# Substitutions in a minibinder against a molybdopterin synthase subunit

The target is the molybdopterin synthase sulfur carrier subunit from Bacillus.

Target sequence: MTVTVKFFAFLEEKLGFDSDTLDISHVKTVKQLKEEIQQRYPAVSNDIPYCMIAVDMEFKSDEEQLAAEKEIAVIPPVSGG

Starting binder sequence: SGDERLPPTEQHKALMHEVLKRVREARAAGTPTDAELKKIVDDTMGKGPPTRANREIANIMKDVVLSQ

Predicted starting complex, target first:
């Protein structure tokens, strides 16, 4: 099972691309998804714990399970306000 | 070393959730244009404080909703 993963803002800048496909056949939770992204994209590995994850346009917490989703948005933290 | 980035506040998180909810509703009701999607983001984030963080979130959310 593969999904499209999309990176926004400074994540895109660090990576040099804004999307990729990722095999998540072994991933069950959003926390595990973050771990897979950290392993696959070392340039942003330290940023991922602070990112919000949207799955098919719905924000999910680290504890939530994944199903047959098609699209993952990785949304970075922002500058302080 | 110095990490200037902060997690979104609870208010910002609530607005970001509302943006995506309204986008899902609009897509269930039809085929929104890019302009309509941007308007959803601006209207929703406009309820938040007039800060740089709020403007940055609004710009990120426009990119997110237009990416589909």
């Amino acid at each position: 099972m593969t999904v499209t993963v999309k990176f926004f803002a400074f994540l895109e800048e660090k990576l040099g691309f804004d999307s990729d496909t990722l095999d998540i056949s072994h991933v069950k939770t959003v926390k595990q998804l973050k771990e897979e992204i950290q392993q696959r994209y070392p340039a942003v590995s330290n940023d991922i714990p602070y990112c919000m994850i949207a799955v098919d346009m719905e924000f999910k917490s680290d504890e939530e399970q994944l199903a047959a989703e098609k699209e993952i948005a990785v949304i970075p933290p922002v500058s302080g306000g | 070393s110095g990490d200037e980035r902060l997690p979104p506040t609870e208010q910002h998180k609530a607005l970001m959730h509302e943006v995506l909810k309204r986008v899902r509703e609009a897509r269930a009701a039809g085929t929104p244009t890019d302009a309509e999607l941007k308007k959803i983001v601006d209207d929703t984030m406009g309820k938040g404080p007039p800060t740089r963080a709020n403007r940055e979130i609004a710009n990120i959310m426009k990119d997110v909703v237009l990416s589909q």

All structures and outcomes here are computed predictions, plausible but untested by experiment.

1. The first mutant changes Ile57 to Met and Val64 to Trp in the binder's third helix, and is predicted to bind less well. Met57 keeps the contact with target Val78. Trp64 retains valine's partners, target Phe8, Met57 and Ile75, and adds others, including a hydrogen bond to target Glu71. However, binder Arg24 and Ser67 lose packing, so the large ring may crowd the interface. The starting design remains the parent sequence.

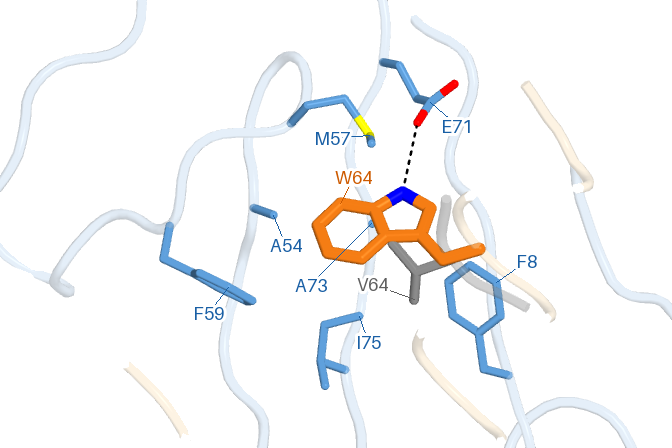
Val64 to Trp near target Phe8, Met57 and Glu71, with the old side chain gray, the new one orange and target residues blue. In every panel, a dashed line is a polar contact in that particular model; some don't hold up in repeat predictions, and the text doesn't count them.

2. After Leu6 to Tyr and Glu56 to Asp, the binder is expected to match the parent sequence in affinity. Tyr6, in the N-terminal loop, keeps leucine's backbone hydrogen bond to target Val78. The shorter Asp56 loses the hydrogen bonds to target Ser79, suggesting that they are dispensable. Neither substitution is kept.

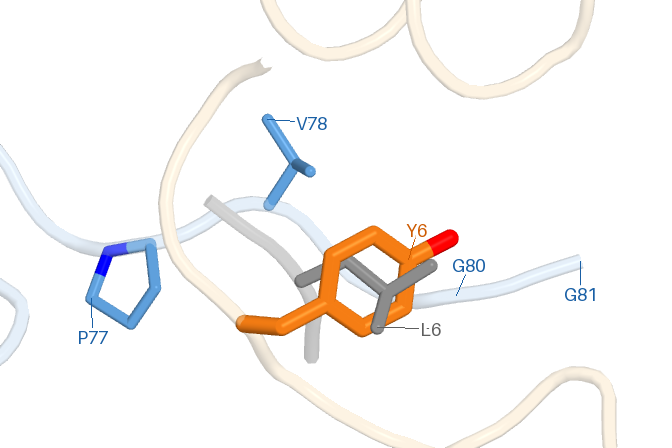
Leu6 to Tyr beside target Pro77, Val78 and Gly80.

3. It would seem that Met16 to Val with Leu20 to Lys, in the first helix, leaves predicted affinity lower. Val16 trades target Met52 for Met57. Lys20 forms salt bridges with target Asp56 and Glu58 but leaves target Phe59, while binder Arg24 loses its hold on target Met57. The new charge pairs apparently cannot repay the disturbed packing, and the mutant is dropped.

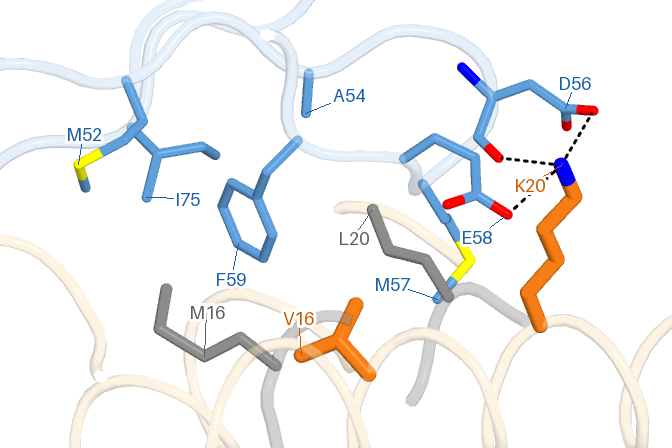
Met16 to Val and Leu20 to Lys among target Met52, Asp56, Glu58 and Phe59.

4. Arg5 to Val with Leu6 to Lys looks binding-neutral in the prediction, so the parent sequence stays. Val5 gives up target Phe10 and Val78 and reaches target Tyr50, while Lys6 loses the backbone bond to target Val78. Binder Pro7 and Pro8 settle against target Tyr50 and Met52, which may compensate.

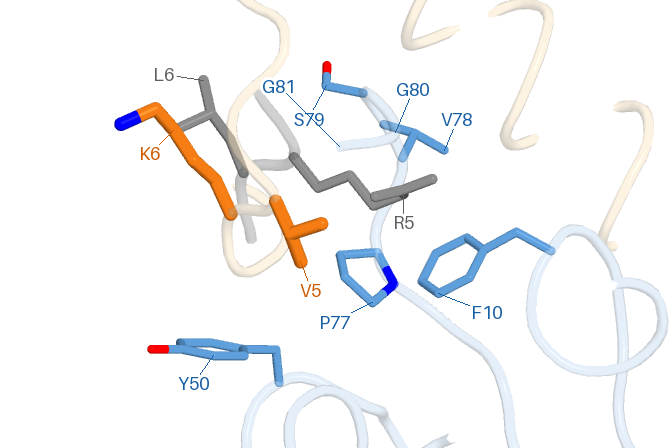
Arg5 to Val and Leu6 to Lys near target Phe10, Tyr50, Pro77 and Val78.

5. After Leu6 to Phe and Ile57 to Leu, modelled affinity is on a par with the parent sequence, which is retained. Phe6 preserves the backbone bond to target Val78, an interaction that needs no particular side chain. Leu57 rests against the same valine that isoleucine does, as befits a swap between similar hydrophobic residues.

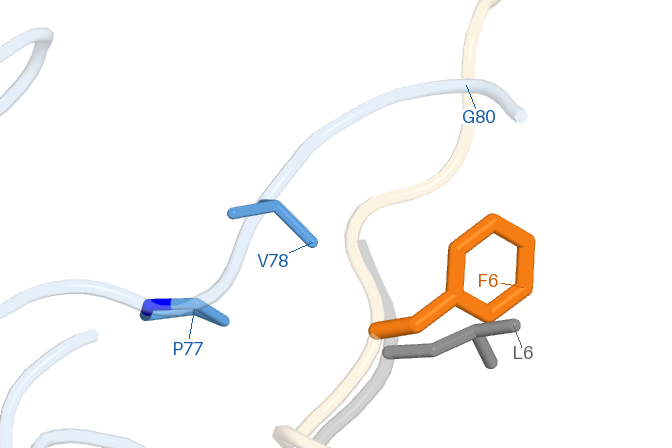
Leu6 to Phe beside target Pro77, Val78 and Gly80.

6. Glu4 to Leu with Arg27 to Ile appears to lower predicted affinity and is discarded. Binder Glu4 only grazes the target's C-terminal tail, and Arg27 only brushes target Met57; neither replacement makes a lasting contact. The cost may lie nearby, where binder Arg5 leaves target Phe10 and Pro77 and binder Leu6 loses its backbone bond.

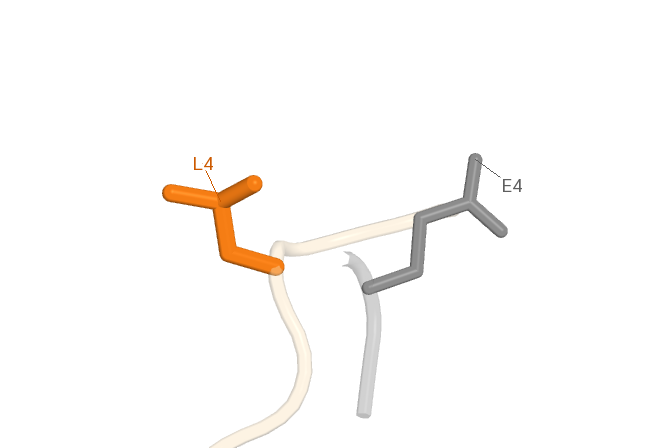
Glu4 to Leu, with the old binder laid onto the new pose and no target residue close enough to draw.

7. Arg5 to Tyr with His17 to Thr is predicted to make little difference and is not kept. Tyr5 covers target Phe10, Pro77 and Val78, just as arginine does. The smaller Thr17 nearly loses histidine's contact with target Phe59, which suggests that histidine contributes little there.

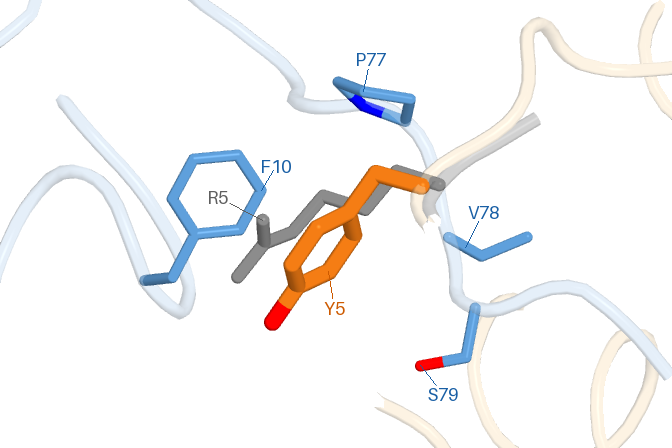
Arg5 to Tyr against target Phe10, Pro77 and Val78.

8. After Leu20 to Ile and Arg27 to Phe, the binder is expected to lose affinity, and the parent sequence stands. Ile20 still meets target Met57 and Phe59, while Phe27 finds no stable partner. Binder Arg24 slips off target Glu58, and binder Val64 off target Met57. Either substitution could be shifting how the helices sit.

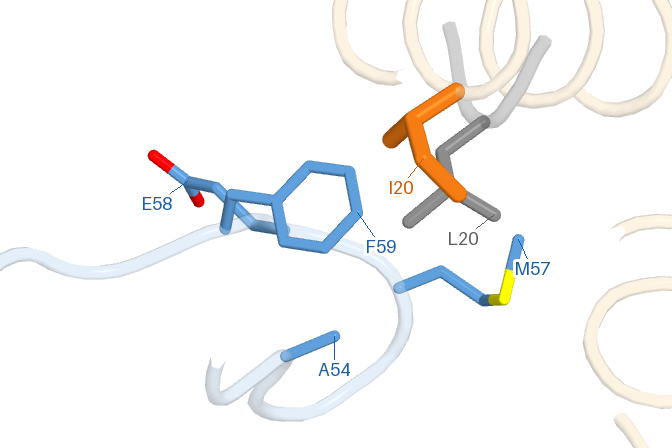
Leu20 to Ile near target Met57, Glu58 and Phe59.

9. It would seem that Leu6 to Tyr with His17 to Lys leaves predicted affinity where it was. Tyr6 again keeps the backbone bond to target Val78. Lys17 lies against target Phe59 in place of histidine, probably using the hydrocarbon part of its side chain. The parent sequence is unchanged.

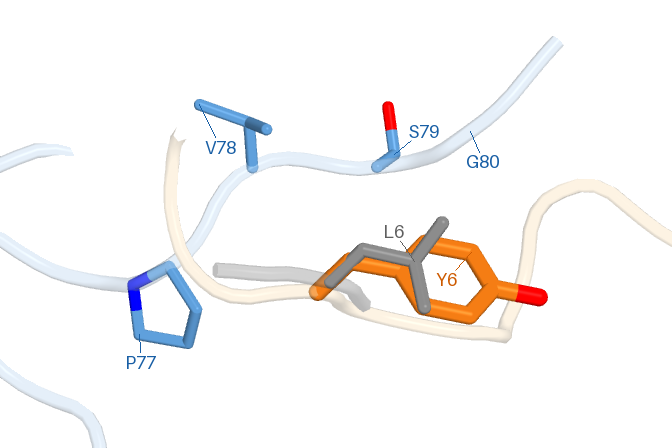
Leu6 to Tyr alongside target Val78, Ser79 and Gly80.

10. Glu4 to Leu with Asp63 to Ile is predicted to hurt binding and is set aside. Leu4 only skims the target's tail, and Ile63 touches target Phe8 as aspartate does, so the contacts do not explain the loss. Both mutants carrying Leu4 fare worse, but neither tests it alone.

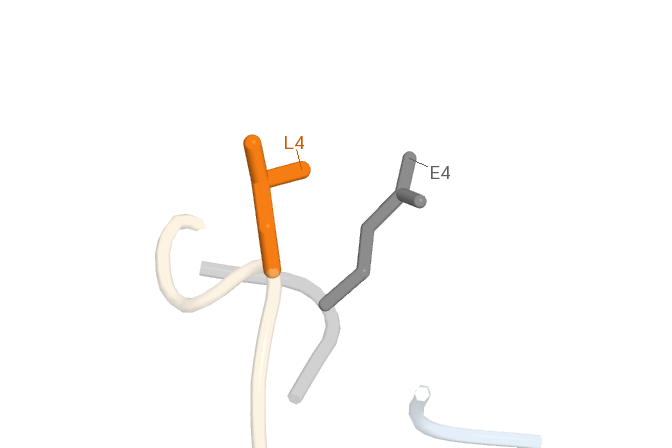
Glu4 to Leu, with no target residue near enough to show.

11. After Arg5 to Tyr and Leu6 to Tyr, the binder shows about the same computed affinity as the parent sequence. Tyr5 holds target Phe10 and Pro77 and exchanges target Val78 for Ser79, while Tyr6 preserves leucine's contacts. The rings seem to do much the same job as the residues they replace, and are not adopted.

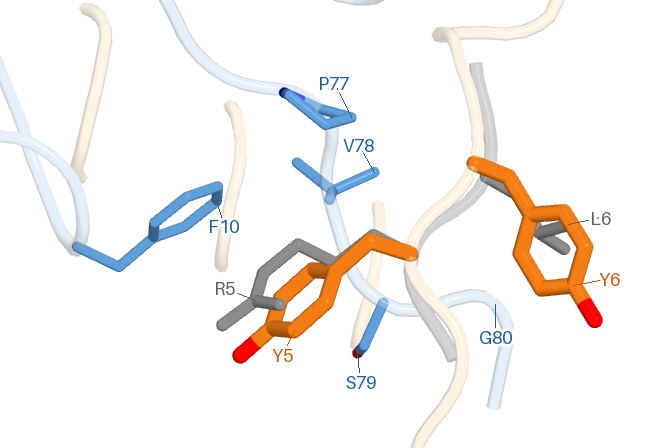
Arg5 to Tyr and Leu6 to Tyr near target Phe10, Pro77, Val78 and Ser79.

12. Glu4 to Asp with Arg27 to Lys appears to leave predicted affinity unchanged. Each substitution conserves a charge and a glancing contact, with the target's tail and target Met57 respectively, which probably explains the tolerance. The parent sequence carries on.

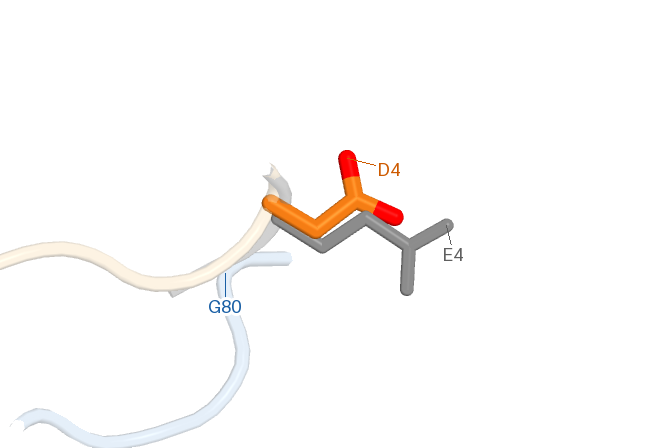
Glu4 to Asp near target Gly80.

13. Arg27 to Ala with Ile57 to Pro is predicted to hurt binding severely and is rejected. No reliable bound arrangement emerges, so new contacts cannot be read. Binder Ile57 normally meets target Val78 from within the third helix. Proline lacks the backbone hydrogen that a helix uses for bonding, making it the likelier culprit, although Ala27 may contribute.

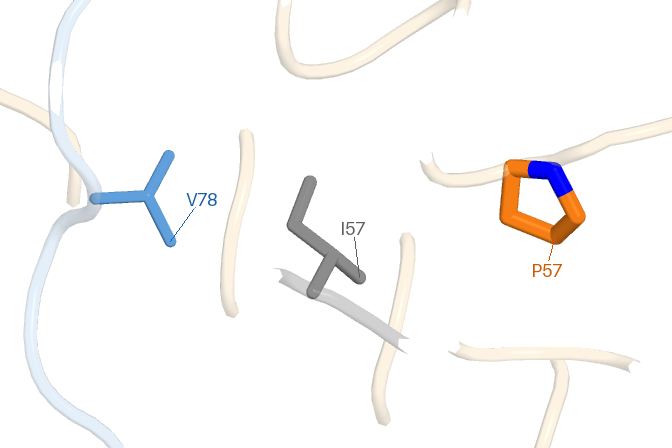
Ile57 to Pro near target Val78, with the mutant laid onto the earlier design's pose.

14. After His12 to Arg and Gly46 to Ala, the binder is expected to gain affinity, and this mutant becomes the parent sequence. His12 has no regular partner, whereas the longer Arg12 reaches from the first helix to hydrogen-bond with the backbone of target Gly81. Ala46 makes no lasting target contact but may steady the second helix. Binder Pro7 and Pro8 gain packing, while binder Leu6 and Glu56 lose bonds to the tail's backbone. Either substitution could account for the gain.

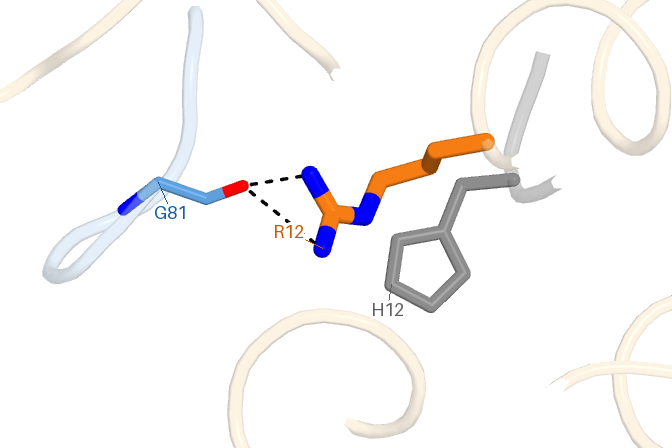
His12 to Arg beside target Gly81.

15. It would seem that Asp3 to Asn with His17 to Pro leaves predicted affinity lower, so neither is kept. Asn3 loses a faint contact with target Ser79. Pro17 still touches target Phe59 but may distort the first helix. The binder's loop also loosens, with Arg5 leaving target Phe10 and Pro77, and binder Pro7 leaving target Tyr50.

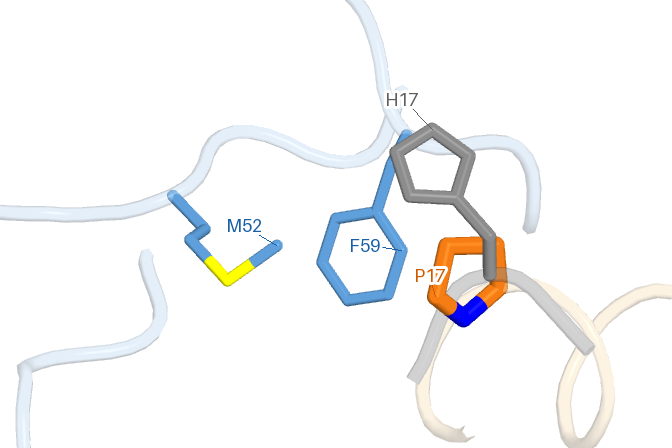
His17 to Pro near target Met52 and Phe59.

16. His17 to Phe with Ala58 to Val is predicted to help binding, and both join the parent sequence. Phe17 keeps target Phe59 and adds target Met52, a hydrophobic pair that plausibly suits a nonpolar ring. Binder Arg5 and Leu6 regain their contacts with target Val78. Val58, like the alanine before it, has no steady target partner, but could contribute from within the binder.

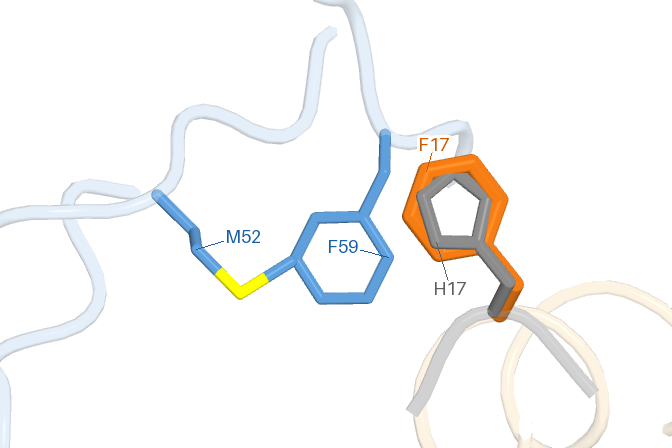
His17 to Phe near target Met52 and Phe59.

17. After Arg5 to Tyr and Leu6 to Tyr, now on the updated parent sequence, the binder is expected to lose affinity. The old contacts persist and Tyr5 adds target Ser79, so they offer no explanation. The pair is neutral in mutant 11, which suggests that its effect depends on the surrounding sequence. It is again left out.

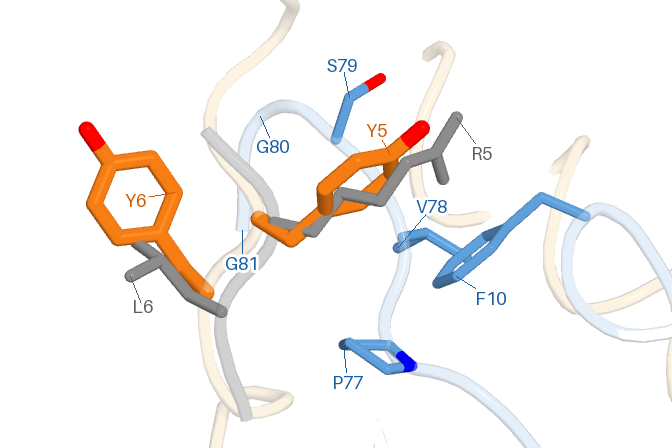
Arg5 to Tyr and Leu6 to Tyr beside target Phe10 and Pro77 through Gly81.

18. Glu4 to Val with Lys21 to Glu appears to raise predicted affinity, and both are kept. Val4 retains the backbone hydrogen bond that Glu4 makes to target Gly80 in the parent sequence, and position 21 still lacks a stable target contact. Binder Glu56 gains a hydrogen bond to target Ser79, while binder Phe17 loses target Met52. These shifts do not clearly explain the gain.

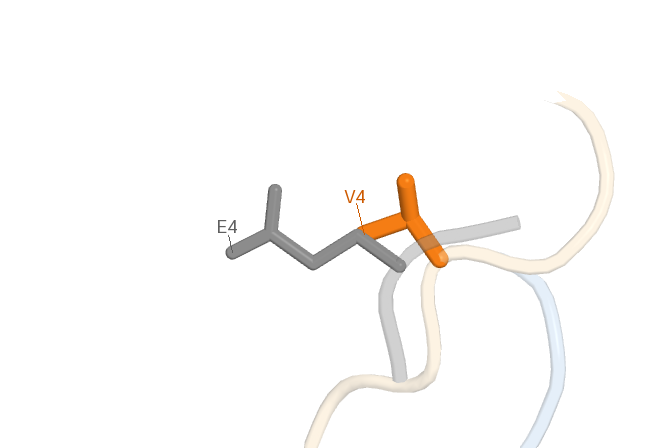
Glu4 to Val, with no target residue close enough to draw.

The best design overall is mutant 18, which is predicted to bind far better than the start. It carries Glu4 to Val, His12 to Arg, His17 to Phe, Lys21 to Glu, Gly46 to Ala and Ala58 to Val.

Final binder sequence: SGDVRLPPTEQRKALMFEVLERVREARAAGTPTDAELKKIVDDTMAKGPPTRANREIVNIMKDVVLSQ

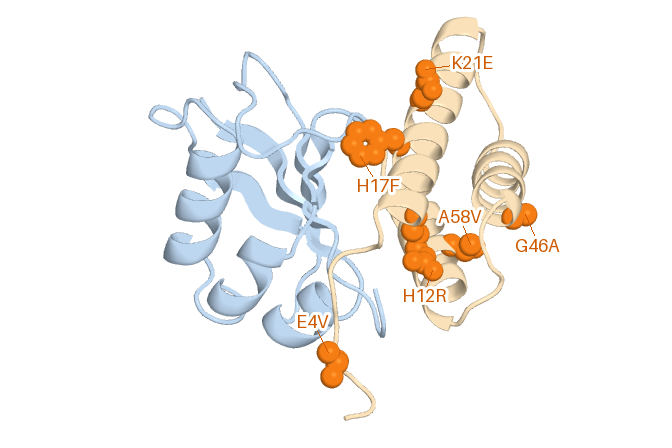
The final complex, with the target pale blue, the binder pale orange and side chains that differ from the start as orange spheres.

The predictions favor a binder that covers the target's hydrophobic strand residues with two intact helices. In the first helix, Met16, Phe17 and Leu20 gather around target Phe59 and its neighbors Met52 and Met57, while binder Arg24 hydrogen-bonds to the backbone of target Met57. In the third, Ile57, Ile60, Met61 and Val64 supply moderately sized nonpolar side chains to a surface that includes target Phe8, Phe59, Ile75, Pro76 and Val78. Leucine also serves at binder position 57.

Along the target's tail, the favored design makes backbone hydrogen bonds from binder positions 4 and 6 and reaches target Gly81 with an arginine at 12. Binder positions 5 and 6 accept varied side chains in the starting design, but in the improved one Arg5 and Leu6 are preferred to two tyrosines. Binder Glu21, Ala46 and Val58 accompany gains without steady target contact, although their separate contributions are unknown.

The predictions disfavor mutants with proline in either contacting helix, a bulky tryptophan at 64, valine at 16 together with lysine at 20, leucine at 4, or an uncharged residue at 27. Because every substitution comes with a partner, these cautions apply most firmly to the pairs tested. Extra contacts alone do not ensure a predicted gain, especially when existing hydrophobic packing is lost to make them.